Antibody design against a Brevibacillus SET domain protein

The target was a SET domain-containing protein from Brevibacillus: MLRIEYIEGKGRGVIAAKNIKQGTIIERSPVIVIPQNEIPYIFNTVLINYSFSWGSNETAIALGCGSLYNHSYHPNATYYTRIDDMCIVFQALENIQAGQEITIDYGWHPNAFVWE

The starting binder was an antibody Fv: VH: QVQLQQSDAELVKPGASVKISCKASGYGLRFLGMHWAKQKPEQGLEWIGYIVPHLGMIKYNEKFKGKATLTADKSSSTAYMQLNSLTSEDSAVYFCKRIAGDHWGQGTTLTVSS VL: DIQMTQSPASLSVSVGETVTITCRASENAEDLVAWYQQKQGKSPQLLVYAASNLADGVPSRFSGSGSGTQYSLKINSLQSEDFGSYYCQHNFKPPYTFGGGTRLEIK

In silico complex, binder last:
């Protein structure tokens, strides 16, 4: 259903192995939660670059393909956390053809990033 | 290989602003997390802050709040630091460094003419 | 904030000698202390991370030690290419402060 492939200029990404209909749950990725007191130990490692925010003060690494979806400003998928189920759910925003990369919006909008 | 290329040296007048760039090449946009540091001539290093664009995280050293503003532009794979209300105390070499690993930009020399 | 007090500020030593540089953190830094070497006009280069782990490609004559609030960088059998400046930095919690630096000069 999903393939991990090297994508030039982006590193690894997640490719649809078959057509995926709009609204389909692509993946329910179990997470490894990093407690607040352990974040300093991973902050300056590669893991910070694969992390999602989790709850109010934690971060998480998504298993399966979950931490490998690349960013797009025009994504074909979305994600949301299920805290009680310890997972991140990835869902198609539109029809995705086999061979297309599955992308999400990391919240990487230039004007959305203000922490003073 | 991962490369961080910083913008050229700047000579500016007191009271002006400057925007220093740090362009990442050789890796994906997900890895644009950056630290910034200041080094005055023949003096030590000071940590300014970090930006982690994909997590929406920015943190400043309190000493640099109001002085420095960190931003990033994914479309150009570039992190930026803007310095405001420049004085001669801001004359220094400024470095960007990738949050993970040991990849530093080459440094940008800022000279504020008094 | 955690402050890093580095000593000595400078050293003048001969090739072949053993050098120890120290950093004291004002609070427990949880062993998340790095050591950098900086040649004049260049960016810093990582030597040691997490107090005692040698970075890839760093000669075995370099070693780091310490825990809690006390950390050291040791250089055995100093070589001519080892002169320059050395900095400790903690990376436990912001602000990620540096030590004041040690200028190492070859006598």
């Amino acid at each position: 259903m999903l393939r991990i492939e090297y994508i030039e200029g982006k590193g690894r990404g997640v490719i649809a192995a078959k057509n995926i209909k709009q609204g389909t749950i692509i993946e329910r990725s179990p997470v490894i939660v990093i407690p607040q007191n352990e974040i300093p130990y991973i902050f300056n490692t590669v893991l910070i670059n694969y992390s999602f925010s989790w709850g109010s003060n934690e971060t998480a690494i998504a298993l399966g393909c979950g931490s490998l979806y690349n960013h797009s400003y025009h994504p074909n998928a979305t994600y949301y956390t299920r805290i009680d189920d310890m997972c991140i759910v990835f869902q198609a925003l539109e029809n995705i053809q086999a061979g297309q990369e599955i992308t999400i919006d990391y919240g990487w909008h230039p004007n959305a990033f203000v922490w003073e | 290989q991962v490369q961080l290329q910083q913008s050229d040296a700047e000579l500016v007048k007191p009271g002006a602003s400057v925007k220093i760039s740090c362009k990442a090449s050789g890796y994906g946009l997900r890895f644009l997390g950056m630290h910034w540091a200041k080094q005055k001539p023949e003096q030590g290093l000071e940590w300014i802050g970090y930006i982690v664009p994909h997590l929406g995280m920015i943190k400043y050293n309190e000493k640099f709040k109001g002085k420095a503003t960190l931003t990033a532009d994914k479309s150009s794979s570039t992190a930026y630091m803007q310095l405001n209300s420049l004085t001669s105390e801001d004359s220094a070499v400024y470095f960007c460094k990738r949050i993970a690993g040991d990849h530093w930009g080459q440094g940008t020399t800022l000279t504020v003419s008094s | 904030d955690i402050q890093m007090t580095q000593s000595p500020a400078s050293l003048s030593v001969s090739v072949g000698e053993t050098v120890t540089i120290t950093c004291r953190a004002s609070e427990n830094a949880e062993d998340l202390v790095a050591w950098y070497q900086q040649k004049q006009g260049k960016s810093p280069q990582l030597l040691v991370y997490a107090a005692s782990n040698l970075a890839d490609g760093v000669p075995s004559r370099f070693s780091g030690s310490g825990s809690g609030t006390q950390y050291s960088l040791k250089i055995n059998s100093l070589q001519s290419e080892d002169f320059g400046s050395y900095y400790c930095q903690h990376n436990f919690k912001p602000p990620y402060t540096f030590g004041g630096g040690t200028r190492l000069e070859i006598k």

The site combined helical residues such as P40, Y41, F43 and I48, strand residues such as K10 and F52, and loops bearing N44, Y106, F113 and W115. All structures and changes in binding were computed, and none was measured at the bench. Numbering is sequential along each chain, and residues without a heavy-chain or light-chain label are the target's.

1. The first candidate made three heavy-chain swaps: R to L at position 30, P to L at 53 and A to M at 100, one in each CDR. The starting design had no reliable placement, so the old residues had no assignable contacts. Computed binding went down, and the start remained the current lead. The variant could not be placed either, leaving no structural explanation.

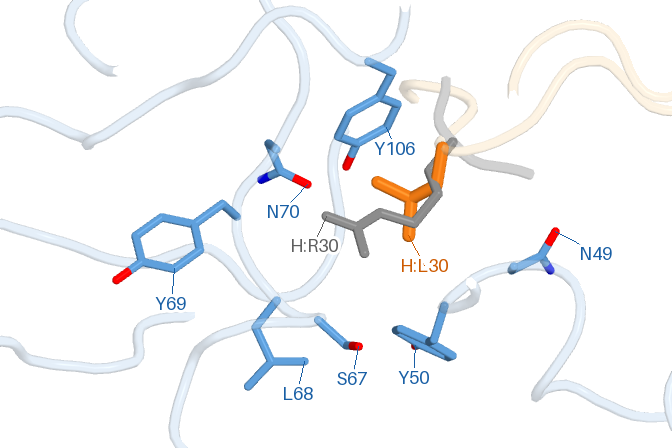
Heavy-chain R to L at position 30, with the old side chain gray, the new one orange, and target residues including N49, Y50 and Y106 blue. Here and below, any dashes link polar atoms that lie close in one sampled model; the discussion ignores those that don't recur across predictions.

2. Next came heavy-chain Y to F at position 50 (CDR-H2) and light-chain F to W at 92 (CDR-L3), again without known contacts. Computed binding went up, and both were kept. The antibody now had a defined position, with heavy-chain F50 against F43 and W115, and light-chain W92 against P40 and Y41. Shedding a hydroxyl and enlarging a ring may both have suited this aromatic surface.

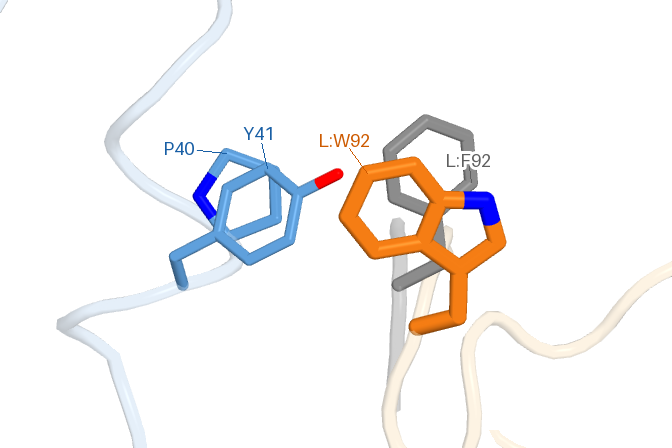
Light-chain F to W at position 92, beside P40 and Y41.

3. The light chain took E to R at position 30 (CDR-L1), which had grazed Y41, and Y to F at 96 (CDR-L3), which had rested on F43. With computed binding up again, this became the current lead. Light-chain R30 settled against Y41, and light-chain F96 reached W115 as well as F43. Heavy-chain L29 and R30 gained Y106 and L68 respectively, and I48 passed from heavy-chain L55 to heavy-chain V52. Closer packing around the aromatics probably helped, though neither swap was tested alone.

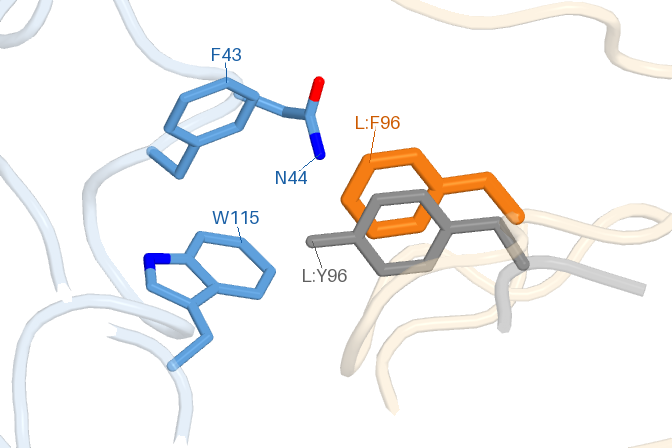
Light-chain Y to F at position 96, with F43, N44 and W115.

4. This candidate paired heavy-chain V to I at position 52 (CDR-H2), over F43 and I48, with light-chain W to F at 92, over P40 and Y41. Computed binding fell. The isoleucine kept the same partners, while the phenylalanine lost Y41 and gained a backbone hydrogen bond to W115. Heavy-chain H35 lost its hydrogen bond to N44, and heavy-chain I99 left N44 and I48. The smaller ring may have covered the patch less well, consistent with candidate 2.

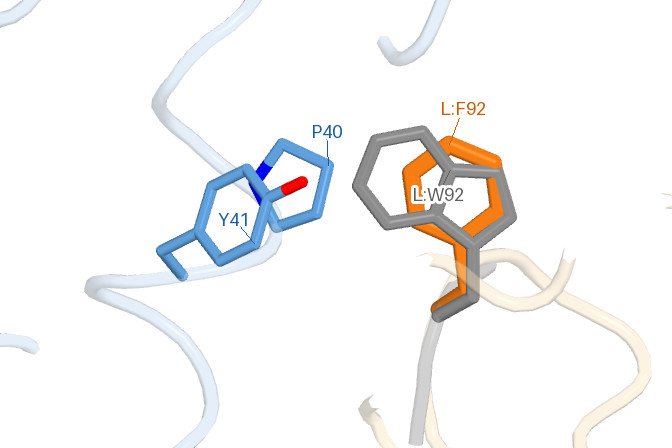
Light-chain W to F at position 92, beside P40 and Y41.

5. Heavy-chain G to T at position 26 (CDR-H1) and V to L at 52 came with light-chain N to L at 91 (CDR-L3). The glycine had skimmed G9, K10 and G11, the valine had lain on F43 and I48, and the asparagine had brushed P40 and N44. Computed binding was about level, so the current lead stood. Heavy-chain T26 grazed only G9, and heavy-chain L52 kept the valine's partners. Light-chain L91 pressed against N44 while heavy-chain I99 lost I48, perhaps an even trade.

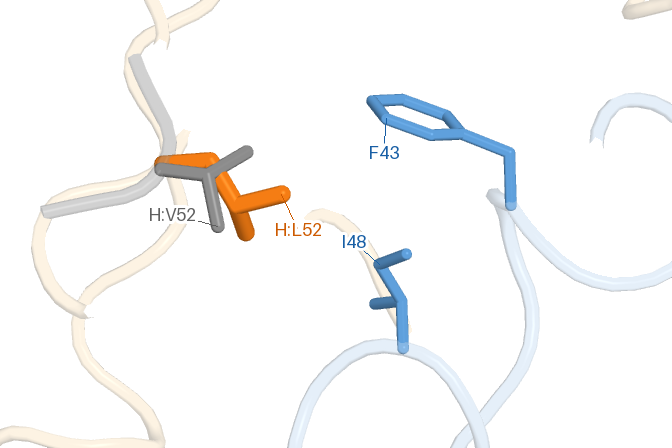
Heavy-chain V to L at position 52, with F43 and I48.

6. The heavy chain received G to N at position 26, bordering G9 to G11; L to F at 29, against H71 and Y106; and A to N at 100 (CDR-H3), against T45. Computed binding dropped. Heavy-chain N26 remained peripheral and heavy-chain F29 kept the leucine's partners, but heavy-chain N100 moved to V46 and heavy-chain I99 lost N44 and I48. Disturbing CDR-H3 may have outweighed a new salt bridge between heavy-chain K74 and D105.

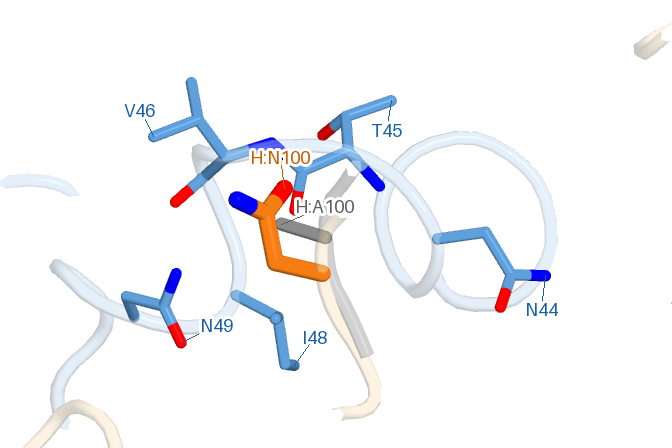
Heavy-chain A to N at position 100, near N44, T45 and V46.

7. Heavy-chain G to D at position 28 replaced a glycine hydrogen-bonded to K10, backbone to backbone, and light-chain K to R at 93 replaced a lysine lying on P40 and W115. Computed binding went down sharply. No dependable complex emerged, so contacts could not explain it. Possibly the heavy-chain loop needed glycine's small size or flexibility.

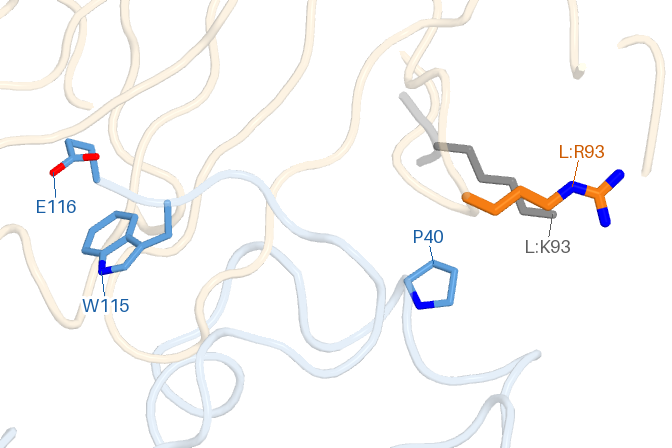
Light-chain K to R at position 93, with P40, W115 and E116.

8. Heavy-chain L to F at position 29 and L to H at 55 (CDR-H2) were combined with light-chain F to Y at 96. The leucines had touched H71 and Y106, and S51 and F52, respectively; the phenylalanine had touched F43 and W115. A large fall in computed binding followed, and the antibody's placement became uncertain. Adding polar groups beside aromatic surfaces may have been costly, but no single swap could be blamed.

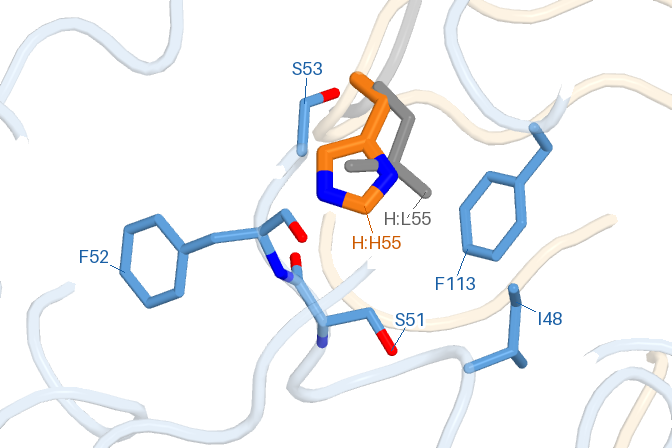
Heavy-chain L to H at position 55, laid onto the earlier design's pose, near S51, F52 and F113.

9. Here the swaps were heavy-chain L to M at position 55, which had met S51 and F52, and light-chain W to N at 92, which had covered P40 and Y41. Computed binding dropped steeply, with no trustworthy arrangement to inspect. Asparagine offers little of tryptophan's flat nonpolar surface, a plausible cause, although the methionine may have contributed.

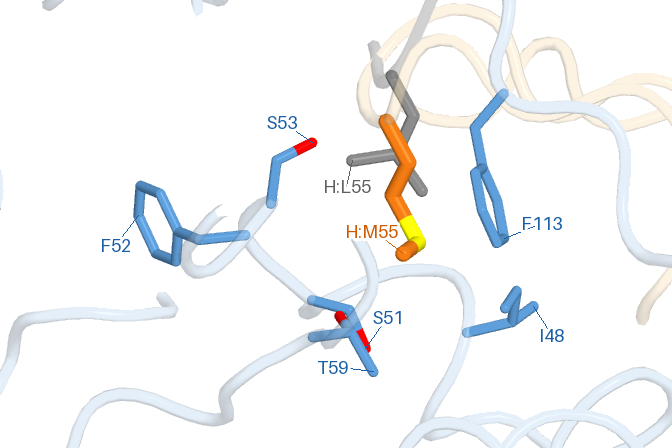
Heavy-chain L to M at position 55, near I48, S51, F52 and F113.

10. Heavy-chain L to S at position 29, against H71 and Y106, joined heavy-chain V to L at 52, on F43 and I48, and light-chain N to L at 91, brushing P40 and N44. Computed binding rose, and all three entered the current lead. The serine and light-chain L91 made only glancing contact, while heavy-chain L52 extended to F113. Heavy-chain H54 gained a hydrogen bond to S51, and heavy-chain L55 gained A112 and a backbone hydrogen bond with H109, although heavy-chain R30 lost bonds to L68 and N70. Candidate 5 had carried both new leucines without benefit, so either the serine helped CDR-H2 settle or the earlier threonine had masked a gain.

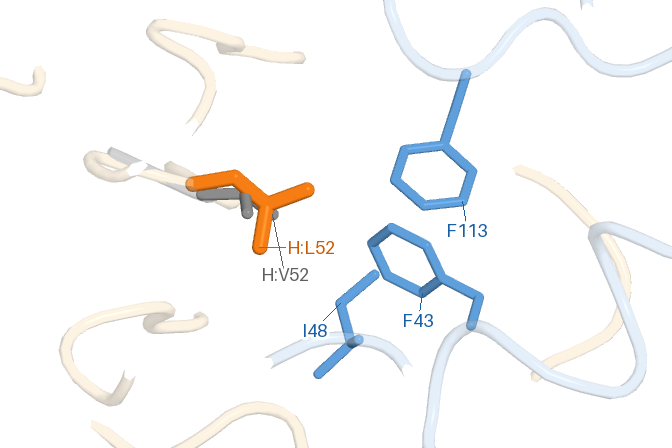
Heavy-chain V to L at position 52, with F43, I48 and F113.

11. Within CDR-H1, heavy-chain Y to P at position 27 changed a residue skimming G9 and K10, and F to M at 31 changed one seated on N49 and Y50. Computed binding declined. The proline stayed marginal, the methionine exchanged Y50 for V46, and heavy-chain I99 lost I48. Losing the ring against Y50 or stiffening the loop could each have hurt.

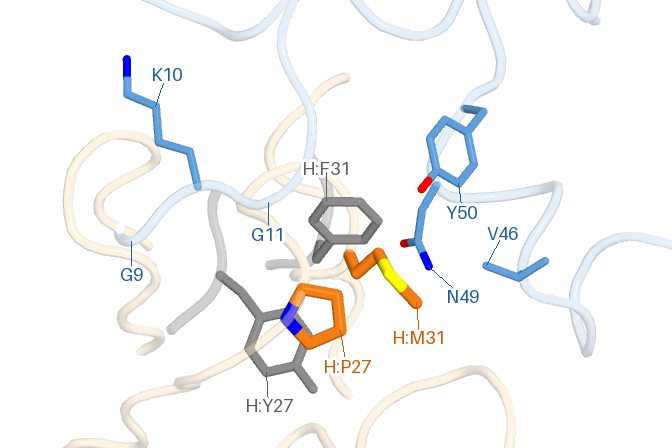
Heavy-chain F to M at position 31 and Y to P at 27, with K10, V46, N49 and Y50.

12. This candidate carried heavy-chain S to A at position 29, R to L at 30 and L to N at 55. The serine had grazed H71 and Y106. The arginine had lain along N49, Y50 and Y106, hydrogen-bonding to Y106 and the backbone of S67 and Y69. The old leucine had nestled among F52, A112 and F113, its backbone bonded to H109. Computed binding went far down, and no clear docking remained. Leucine cannot replace arginine's side-chain hydrogen bonds, and asparagine suits a nonpolar patch poorly, so either was a likely cause.

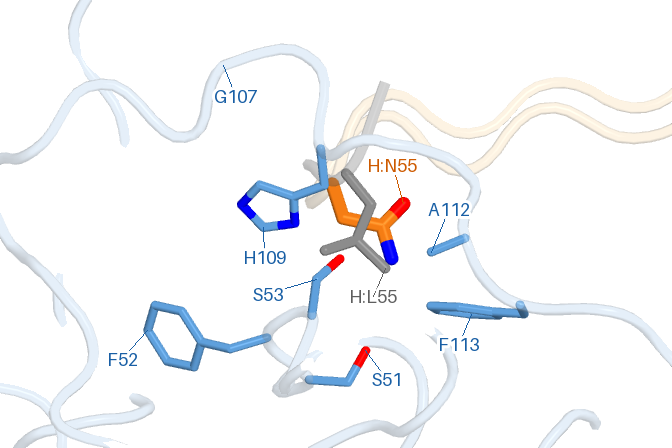
Heavy-chain L to N at position 55, near F52, H109, A112 and F113.

13. Heavy-chain G to M at position 28, at the edge of G9 to G11, accompanied heavy-chain F to Y at 31, on N49 and Y50. The loss in computed binding was large. The methionine found no stable partner and the tyrosine kept the old ones, but heavy-chain R30 no longer lay against N49 and Y106, despite gaining a bond to N70. Heavy-chain L52 also lost F113. Added bulk may have displaced CDR-H1.

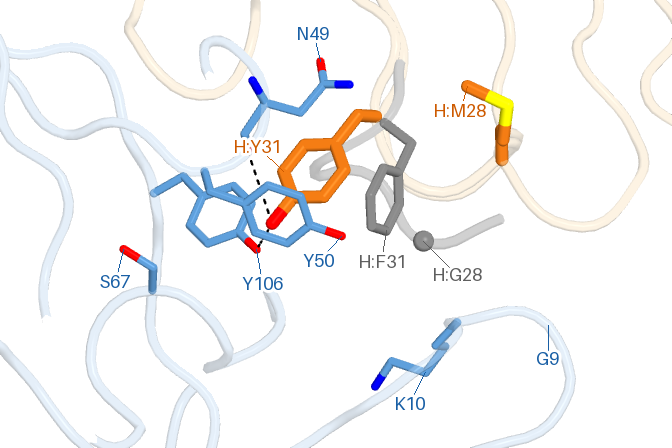
Heavy-chain F to Y at position 31 and G to M at 28, with K10, N49, Y50 and Y106.

14. Heavy-chain G to S at position 26 and I to D at 99 (CDR-H3) came with light-chain K to Y at 93. The glycine had brushed G9, the isoleucine had sat among F43, N44 and I48, and the lysine had lain on W115. Computed binding fell heavily. The serine made no lasting contact, the aspartate hydrogen-bonded to N49, and the tyrosine touched P40 and W115. Heavy-chain F31 lost N49 and Y50, and heavy-chain F50 lost W115. A charge in the hydrophobic centre seemed the likeliest problem, though it was not isolated.

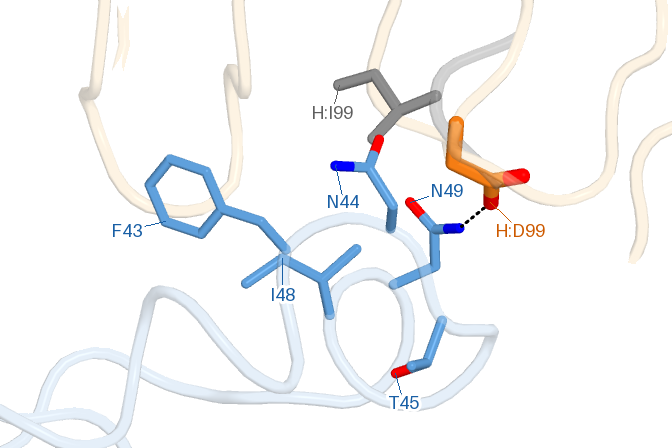
Heavy-chain I to D at position 99, with F43, N44, I48 and N49.

15. Heavy-chain A to V at position 100, on T45, was paired with light-chain P to L at 94 (CDR-L3), on W115. Computed binding went down. Both retained their partners, and heavy-chain R30 regained bonds to L68 and N70. However, heavy-chain H35 and H54 lost hydrogen bonds to N44 and S51 respectively, and heavy-chain F50 left W115. The larger side chains may have nudged the interface out of register.

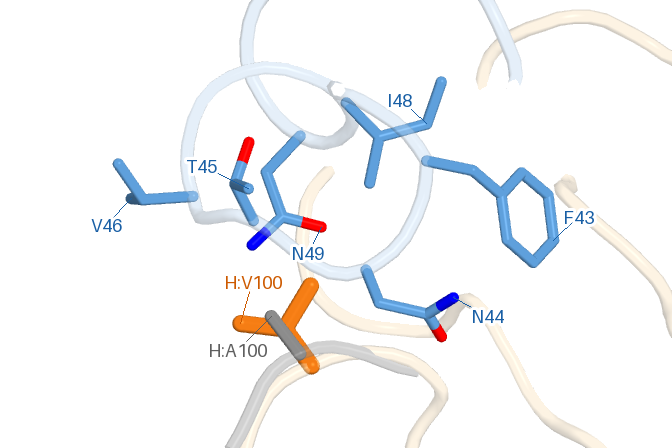
Heavy-chain A to V at position 100, near N44, T45 and V46.

16. Heavy-chain G to L at position 26, grazing G9, and S to Q at 29, grazing H71 and Y106, were tried with light-chain L to V at 32 (CDR-L1), resting on P40 and Y41. Computed binding decreased. Heavy-chain L26 and Q29 merely brushed G11 and K10, and the valine left its patch, just reaching N44. Heavy-chain L52 lost F113 and heavy-chain L55 its bond with H109. Shorter reach on one side and extra bulk on the other may have shifted the fit.

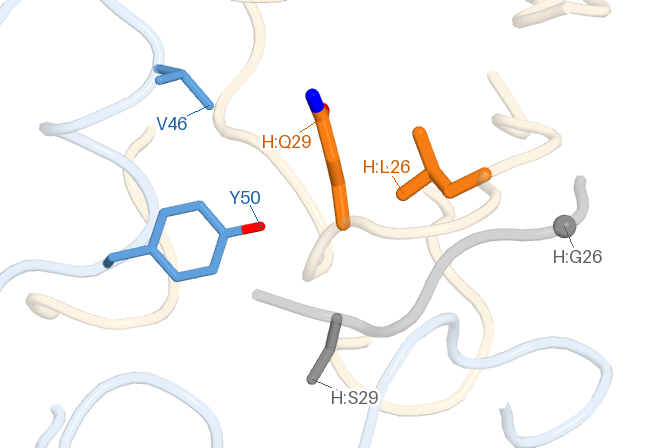
Heavy-chain S to Q at position 29 and G to L at 26, with the old binder laid onto the new pose and V46 and Y50 drawn.

Candidate 10 was the best overall: VH: QVQLQQSDAELVKPGASVKISCKASGYGSRFLGMHWAKQKPEQGLEWIGFILPHLGMIKYNEKFKGKATLTADKSSSTAYMQLNSLTSEDSAVYFCKRIAGDHWGQGTTLTVSS VL: DIQMTQSPASLSVSVGETVTITCRASENARDLVAWYQQKQGKSPQLLVYAASNLADGVPSRFSGSGSGTQYSLKINSLQSEDFGSYYCQHLWKPPFTFGGGTRLEIK

It carried heavy-chain S29, F50 and L52 and light-chain R30, L91, W92 and F96. Its computed binding was far above the start's, and its interface was predicted with confidence.

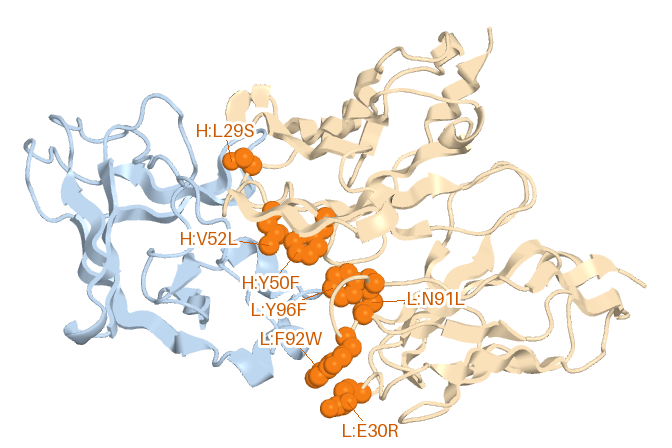
The final complex, with the target pale blue, the binder pale orange and side chains that differ from the start as orange spheres.

The predictions favored a nonpolar cover over F43 and I48, extending to F113 and W115, supplied by heavy-chain F50, L52 and I99 and light-chain F96. For P40 and Y41 they favored the broad ring of light-chain W92 beside light-chain L32, with light-chain K93 and P94 on W115. Heavy-chain L55 and M57 provided hydrophobic side chains around F113, and heavy-chain F31 a ring against Y50. Polar anchoring came from heavy-chain R30 (to S67, Y69 and Y106), heavy-chain H35 (to N44) and heavy-chain H54 (to I48 and S51).

They also favored small residues at heavy-chain positions 26, 28, 29 and 100. They went against candidates that put polar or charged groups into the nonpolar contacts, shrank light-chain W92 or removed heavy-chain R30. Since every candidate combined swaps, each single-position preference remained an inference.